# Fitting a nanobody to the helices of an ABM domain protein

We start with a nanobody modelled against a helical surface of an ABM domain-containing protein from Rikenellaceae. Every structure and binding effect here is a computed prediction, and none is a measurement.

The target: MITIVARNVIREGKQEDFLKAVQPLIEASRAECGNVFYDLYEDVADSRAFCFIERWADEEAVAAHNASPHFRAWTAAKAEFVEAGTVARYRQR

The starting nanobody: QVQLVESGGGLVQAGGSLRLSCAASGYTDGLAVYGWFRQAPGKEREGVAAMIEIFNLKLYADSVKGRFTISRDKGKNTVYLQMDSLKPEDTATYYCAADEGGDAFGDYRHWGQGTQVTVSS

Folding the sequences together gives this model.
């Protein structure tokens, strides 16, 4: 099990457009065979900060996700919405 | 395995319009982004317009906003660039490009051969 925490700071004024744009990404990611969950969270103190928390069955599932049309489309669109971001990966103990 | 073929370029007077077409064929199922780029003599190639259909997103260079429109006909697998209010500085070779991902105005994997647009004053 691989858990991914992807924090994104959204460009000022782009939050609603971002939320609308990523719905197809979330839906398609949840439909992938190796996905356990794929959820978006809003920071309680910073209205521009959002976090994807994702769980994948294994590294193969992560690789398939990274190669998917919906993830690749997101990488093309990301600069329009995201000012700064980090990604961290965890194994469940 | 992806082929892109541009057409519709030519000579036009300033203030005129042209519509460029780009027919895509081959293994196009994996394509995530379509773009138009241009290169004038002695200049670097620059991104003009891009579209990401899954997100209903169209992006334009500041120099062409309000004048150019990118679109796609899924049935014909053809990407268009409608160019209105053309200026002499729009003179360039225009390239259709497509990629499976990456930056919408970055380096694309698949390119057409280009079509010349010349705008006379």
């Amino acid at each position: 099990m691989i858990t991914i925490v992807a924090r994104n700071v959204i460009r000022e004024g782009k939050q609603e457009d971002f939320l609308k744009a990523v719905q197809p990404l979330i839906e398609a990611s949840r439909a992938e065979c190796g996905n356990v969950f794929y959820d978006l969270y809003e920071d309680v103190a910073d209205s521009r900060a959002f976090c994807f928390i994702e769980r994948w069955a294994d590294e193969e599932a992560v690789a398939a996700h990274n190669a998917s049309p919906h993830f690749r489309a997101w990488t093309a669109a990301k600069a329009e919405f995201v000012e700064a971001g980090t990604v961290a990966r965890y194994r469940q103990r | 395995q992806v082929q892109l073929v541009e057409s519709g370029g030519g000579l036009v007077q300033a203030g005129g319009s042209l519509r460029l077409s780009c027919a895509a064929s081959g293994y196009t199922d994996g394509l995530a982004v379509y773009g138009w780029f241009r290169q004038a003599p002695g200049k670097e190639r620059e991104g003009v317009a891009a579209m990401i259909e899954i997100f209903n997103l169209k992006l334009y260079a500041d120099s062409v906003k309000g004048r150019f429109t990118i679109s796609r006909d899924k049935g014909k697998n053809t990407v268009y660039l409608q160019m209105d209010s053309l200026k002499p500085e729009d003179t360039a070779t225009y390239y259709c490009a497509a990629d499976e991902g990456g930056d919408a105005f970055g380096d694309y994997r698949h390119w057409g051969q280009g079509t010349q647009v010349t705008v006379s004053s």

Residues are numbered sequentially along each chain, without an antibody scheme, and all mutations are in the nanobody.

Of its three binding loops, CDR2 makes the broadest contact. Its F55 lies against target P24, L25, A73, W74 and A77, while its I52, I54, L57 and L59 spread along the target from H70 to F81. In CDR1, A32 touches target A73. In CDR3, E100 rests on target R72, and G102 forms a backbone-to-backbone hydrogen bond with target A76.

## Around target A73 and A76

Trial 1 is A32G, and predicted binding is weaker. Glycine removes the methyl group that touches target A73 and makes the backbone more flexible. Either could matter, but the variant cannot be placed reliably. We keep the alanine.

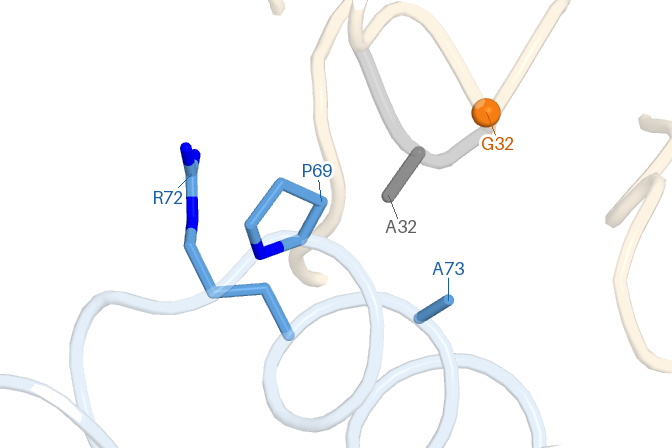
A32G beside target P69, R72 and A73, with the old side chain gray, the new one orange and the target blue. These views use one predicted model apiece and draw its polar contacts as dashes; only those that persist from model to model count as bonds in the text.

Trial 2, I52F/D103L/A104D, is strongly favored by the calculation. The new F52 keeps isoleucine's contacts with target A76 and A77 but gives up A73. Nanobody D103 and A104 only graze target A76; after mutation, L103 rests against target N66 and F71, and D104 has no lasting partner.

The neighbors shift too. Nanobody I54 reaches target P69, E100 trades packing on target R72 for a backbone hydrogen bond, L57 leaves target A77, and G102 bonds to target T75 instead of A76. Nanobody K65 also approaches target K14, a possible repulsion. Replacing a carboxylate with a leucine that can cover an aromatic ring plausibly helps, but we cannot divide the credit. All three mutations carry forward in the best design so far.

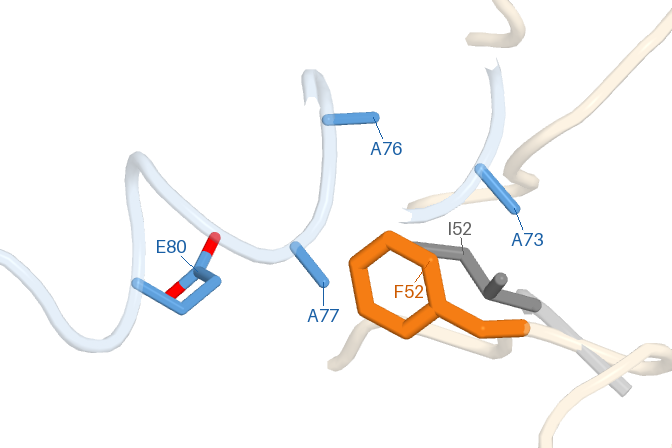
I52F with target A73, A76, A77 and E80.

## CDR3 along target R72 and T75, and the neighboring loops

With E100T/G101P/L103N in trial 3, the modelled interface deteriorates sharply. Beforehand, nanobody E100 and G101 make backbone hydrogen bonds to target R72, and L103 covers target N66 and F71. Afterward, there is no dependable placement. Proline may distort the loop, and asparagine offers less nonpolar surface than leucine.

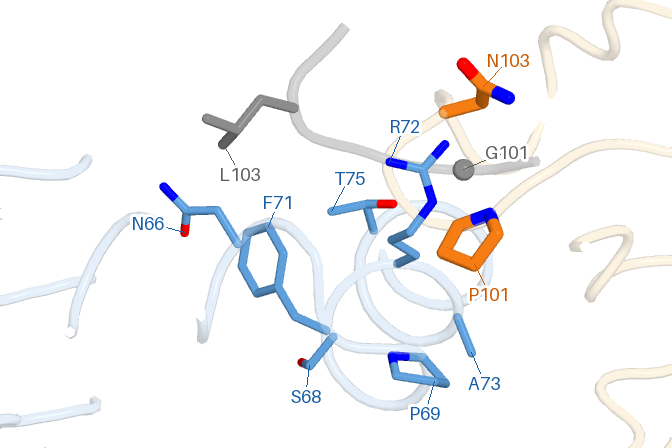
L103N and G101P laid onto the earlier pose, near target N66, F71 and R72.

Trial 4 brings F55E/E100A/F105W, and predicted binding is much weaker. The new contacts are uncertain. In the existing arrangement, E55 would put a charge by nonpolar target L25 and W74, A100 would remove an acid near target R72, and W105 would enlarge a ring already touching target T75 and A76.

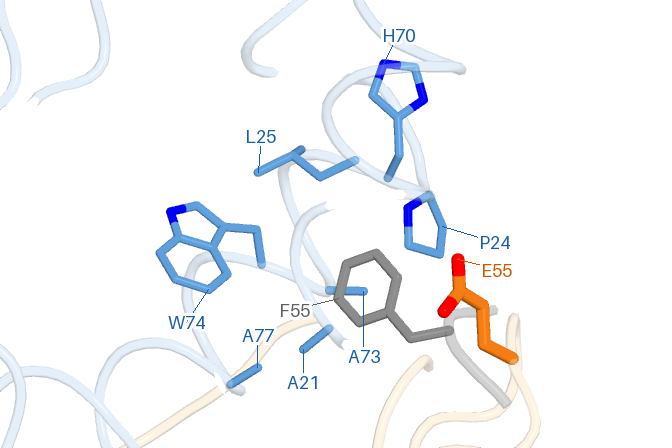
F55E overlaid on the earlier pose, facing target P24, L25 and W74.

Trial 5 changes one residue, E100R, and is heavily disfavored. Glutamate's position has a backbone hydrogen bond to target R72, whereas the arginine variant finds no convincing fit. Repulsion between the two arginines is a reasonable inference, though charge need not be all that matters here.

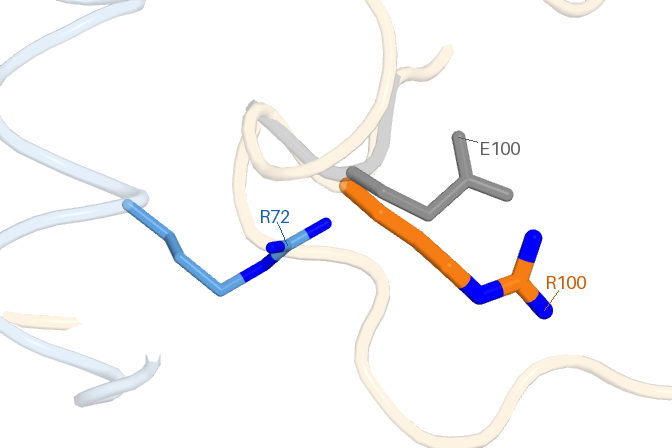
E100R on the earlier pose, next to target R72.

In trial 6, F55L/L59I/G102K makes predicted binding far weaker. It shrinks the side chain facing target W74, reshapes the one on target E80 and F81, and adds a long, charged one where glycine bonds to target T75. Without a trustworthy structure, this trial alone cannot tell us which does the harm.

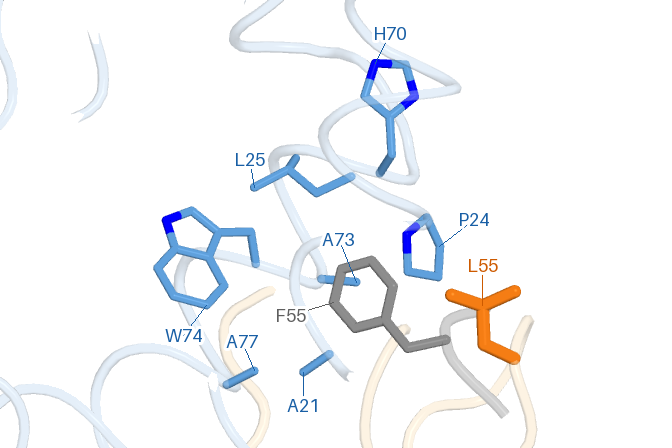
F55L superimposed on the earlier pose, among target L25, A73 and W74.

The calculation strongly disfavors trial 7, I54M/E100P/G102E. Methionine replaces the isoleucine on target P69 and H70, and the other mutations alter residues with backbone bonds to target R72 and T75. The resulting arrangement is unresolved; adding a proline while losing a glycine may restrict how CDR3 bends.

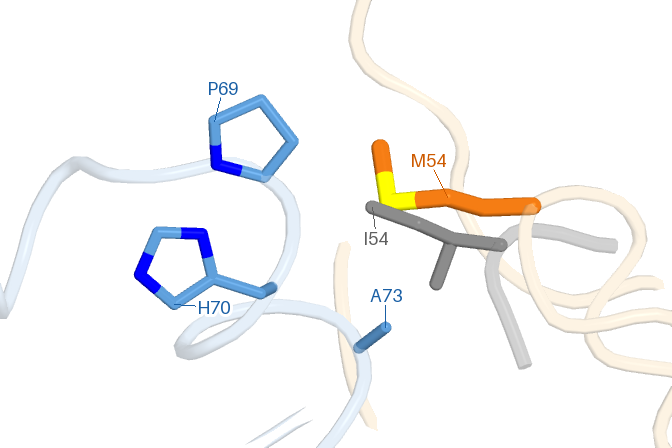
I54M in the earlier pose, with target P69, H70 and A73.

For trial 8, V33Y/I54Q/F105Y, the modelled interface deteriorates badly. All three original side chains make nonpolar contacts: V33 with target A76, I54 with target P69 and H70, and F105 with target T75 and A76. Extra bulk or polarity may fit poorly, although no reliable model shows how.

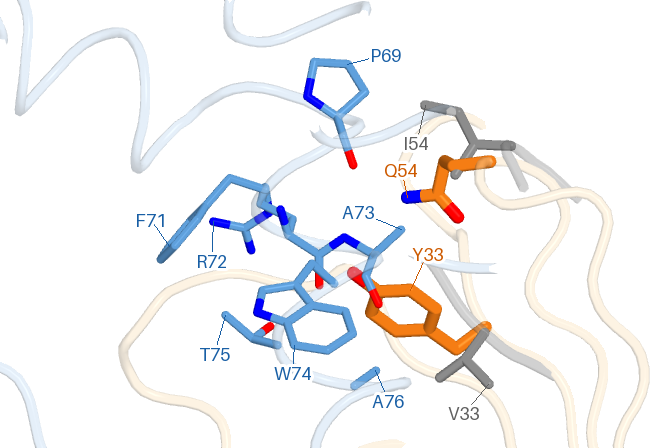
V33Y and I54Q mapped onto the earlier pose, around target P69, A73 and A76.

Trial 9 combines F52W/E100D/G101R and gives much weaker predicted binding. A larger ring must fit over target A76 and A77, and both residues bonded to target R72 change. Where the variant sits is unclear, but retaining a negative charge at nanobody position 100 does not protect this combination. Trial 2 remains the best design so far.

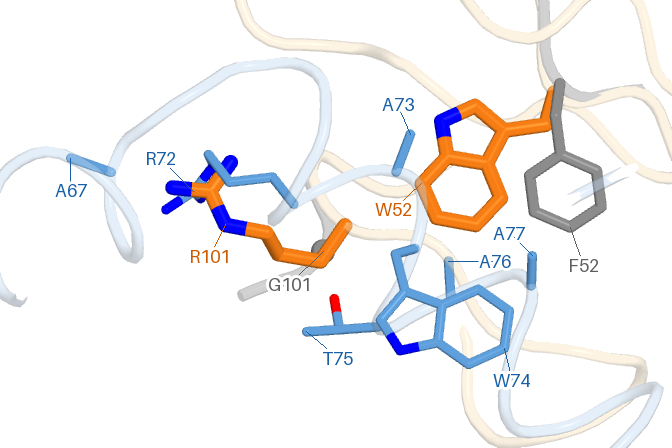
F52W and G101R laid onto the earlier pose, by target R72, A76 and A77.

## CDR2 and the patch around target L25 and W74

Trial 10 takes F55L alone, and predicted binding is much stronger. Phenylalanine touches target P24, L25, A73, W74 and A77, while leucine retains only A73. Meanwhile, nanobody L57 gains contact with target A21. Perhaps leucine's smaller size and particular shape let the loop settle more comfortably. We can now trace the loss in trial 6 to the addition of L59I, G102K or both. F55L joins the best design so far.

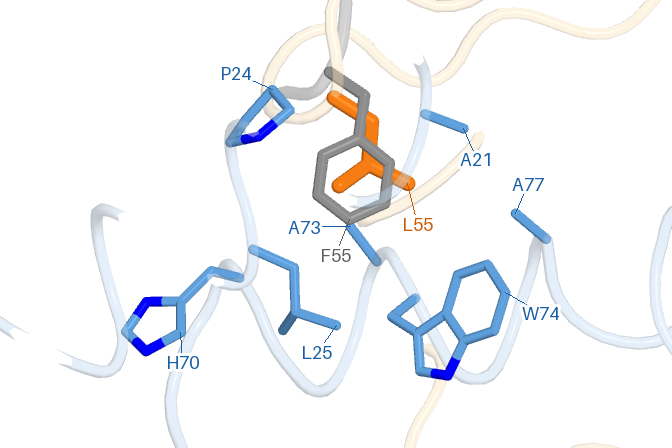
F55L with target A21, P24, L25, A73 and W74.

L55P, in trial 11, is strongly disfavored by the calculation. Leucine's contact with target A73 gives way to an uncertain placement. Proline is smaller still, but its ring constrains the backbone and may bend CDR2 out of shape.

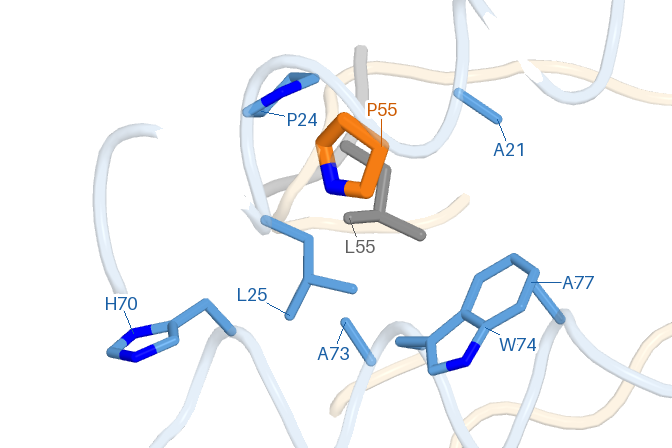
L55P overlaid on the earlier pose, near target L25, A73 and W74.

Trial 12 is L55I/L59T/G101S, and the modelled interface deteriorates greatly. The two leucines it replaces lie on target A73 and E80, respectively, and the glycine just brushes target R72, T75 and A76. Both leucines become residues that branch next to the backbone, but we have no dependable new contacts to explain the loss.

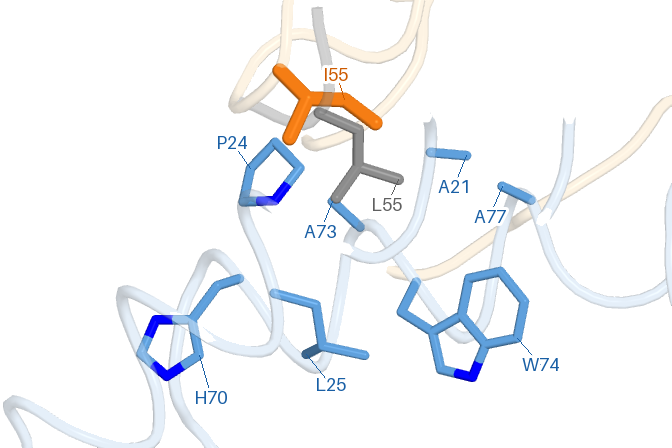
L55I on the earlier pose, beside target P24, H70 and A73.

With A32N/G101V/G102Y in trial 13, predicted binding is far weaker. Three small residues grow where the nanobody approaches the helix: A32 at target R72 and A73, G101 skimming the surface, and G102 at target T75. Crowding is plausible, though the variant's position remains undetermined.

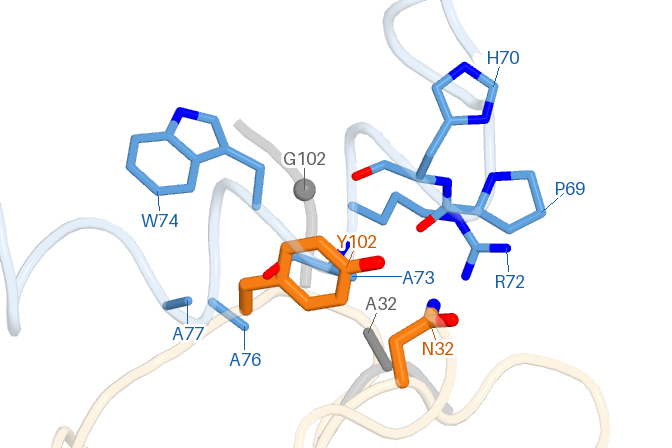
G102Y and A32N in the earlier pose, with target R72, A73 and A76.

Trial 14 isolates L55I, which the calculation heavily disfavors. Isoleucine keeps target A73 and adds target P24 and H70, so the extent of contact does not explain the result. These side chains are isomers, which suggests that branching nearer the backbone suits this loop poorly.

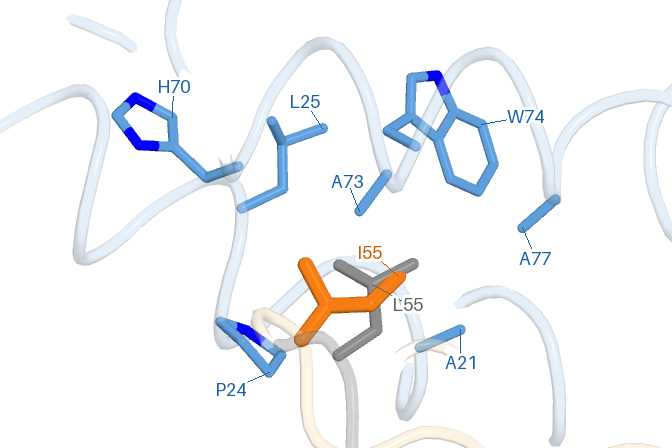
L55I among target P24, H70, A73 and W74.

## From target A21 and F81 back to T75

In trial 15, L57M gives weaker predicted binding. Both side chains touch target A21 and F81, so the partners offer no explanation. Leucine's compact fork may fill this spot better than methionine's flexible chain.

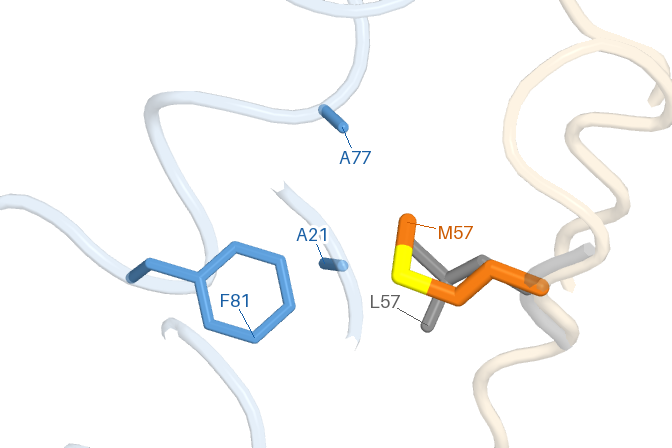
L57M with target A21, A77 and F81.

Under A32L/L55F/F105G, trial 16, the modelled interface deteriorates severely. These mutations enlarge the alanine against target R72 and A73, restore the ring near target A73, and strip away the side chain covering target A76. No reliable complex emerges. Trial 10 makes L55F a suspect, but all three could contribute.

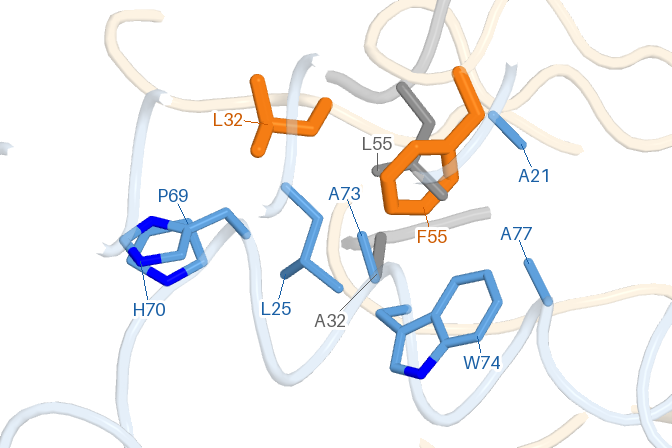
L55F and A32L near target L25, P69, A73 and W74.

Trial 17 introduces G102P, and predicted binding is much weaker. Glycine's backbone hydrogen bond to target T75 dwindles to a glancing touch, consistent with proline's rigidity and lack of an amide hydrogen. The disturbance spreads: nanobody A32 loses target R72, V33 loses target A76, and L103 exchanges target N66 for A76.

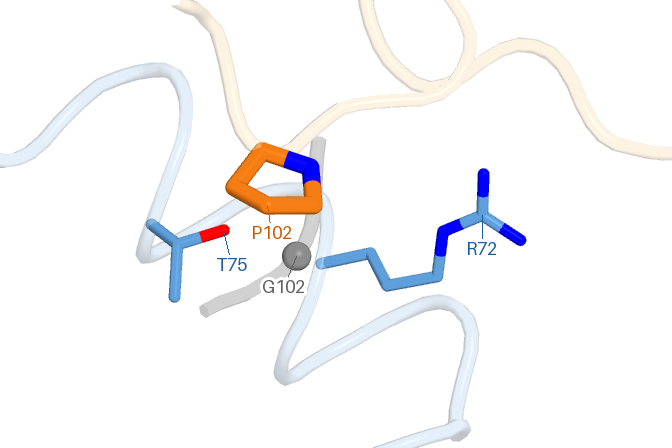
G102P beside target R72 and T75.

## The whole interface

The best design overall comes from trial 10 and carries I52F/F55L/D103L/A104D. Its predicted binding is far stronger than the starting design's, and its interface is modelled with confidence.

Its sequence: QVQLVESGGGLVQAGGSLRLSCAASGYTDGLAVYGWFRQAPGKEREGVAAMFEILNLKLYADSVKGRFTISRDKGKNTVYLQMDSLKPEDTATYYCAADEGGLDFGDYRHWGQGTQVTVSS

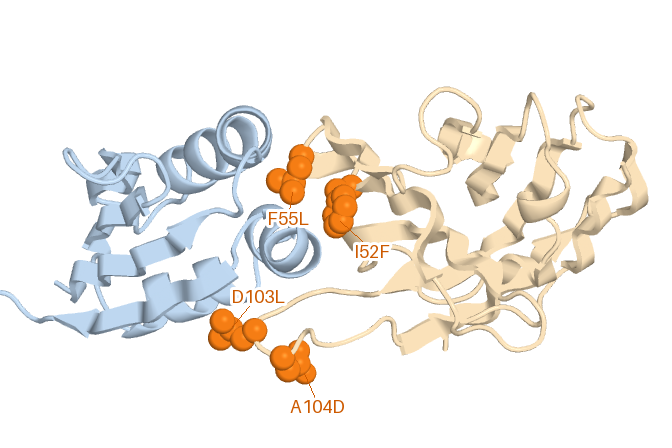
The final complex, with the target pale blue, the nanobody pale orange and the side chains of I52F/F55L/D103L/A104D as orange spheres.

So what does this target want? The predictions favor nonpolar side chains shaped to its helices. In CDR2, that means F52 over target A76 and A77, I54 on target P69 and H70, L57 against target A21 and F81, and L59 along target E80. The clearest preference is at nanobody position 55, facing target A73, where leucine is favored over phenylalanine, isoleucine and proline.

In CDR1, the favored design keeps compact A32 and V33 against the helix. In CDR3, it places L103 on target N66 and F71 and F105 on target A76, while E100 and G102 make backbone hydrogen bonds to target R72 and T75. Nanobody F52, L103 and D104 are supported only as a group.

The calculations argue against arginine at nanobody position 100, proline at 55 or 102, glycine at 32 and methionine at 57. They also warn us against choosing a side chain simply because it touches more of the target.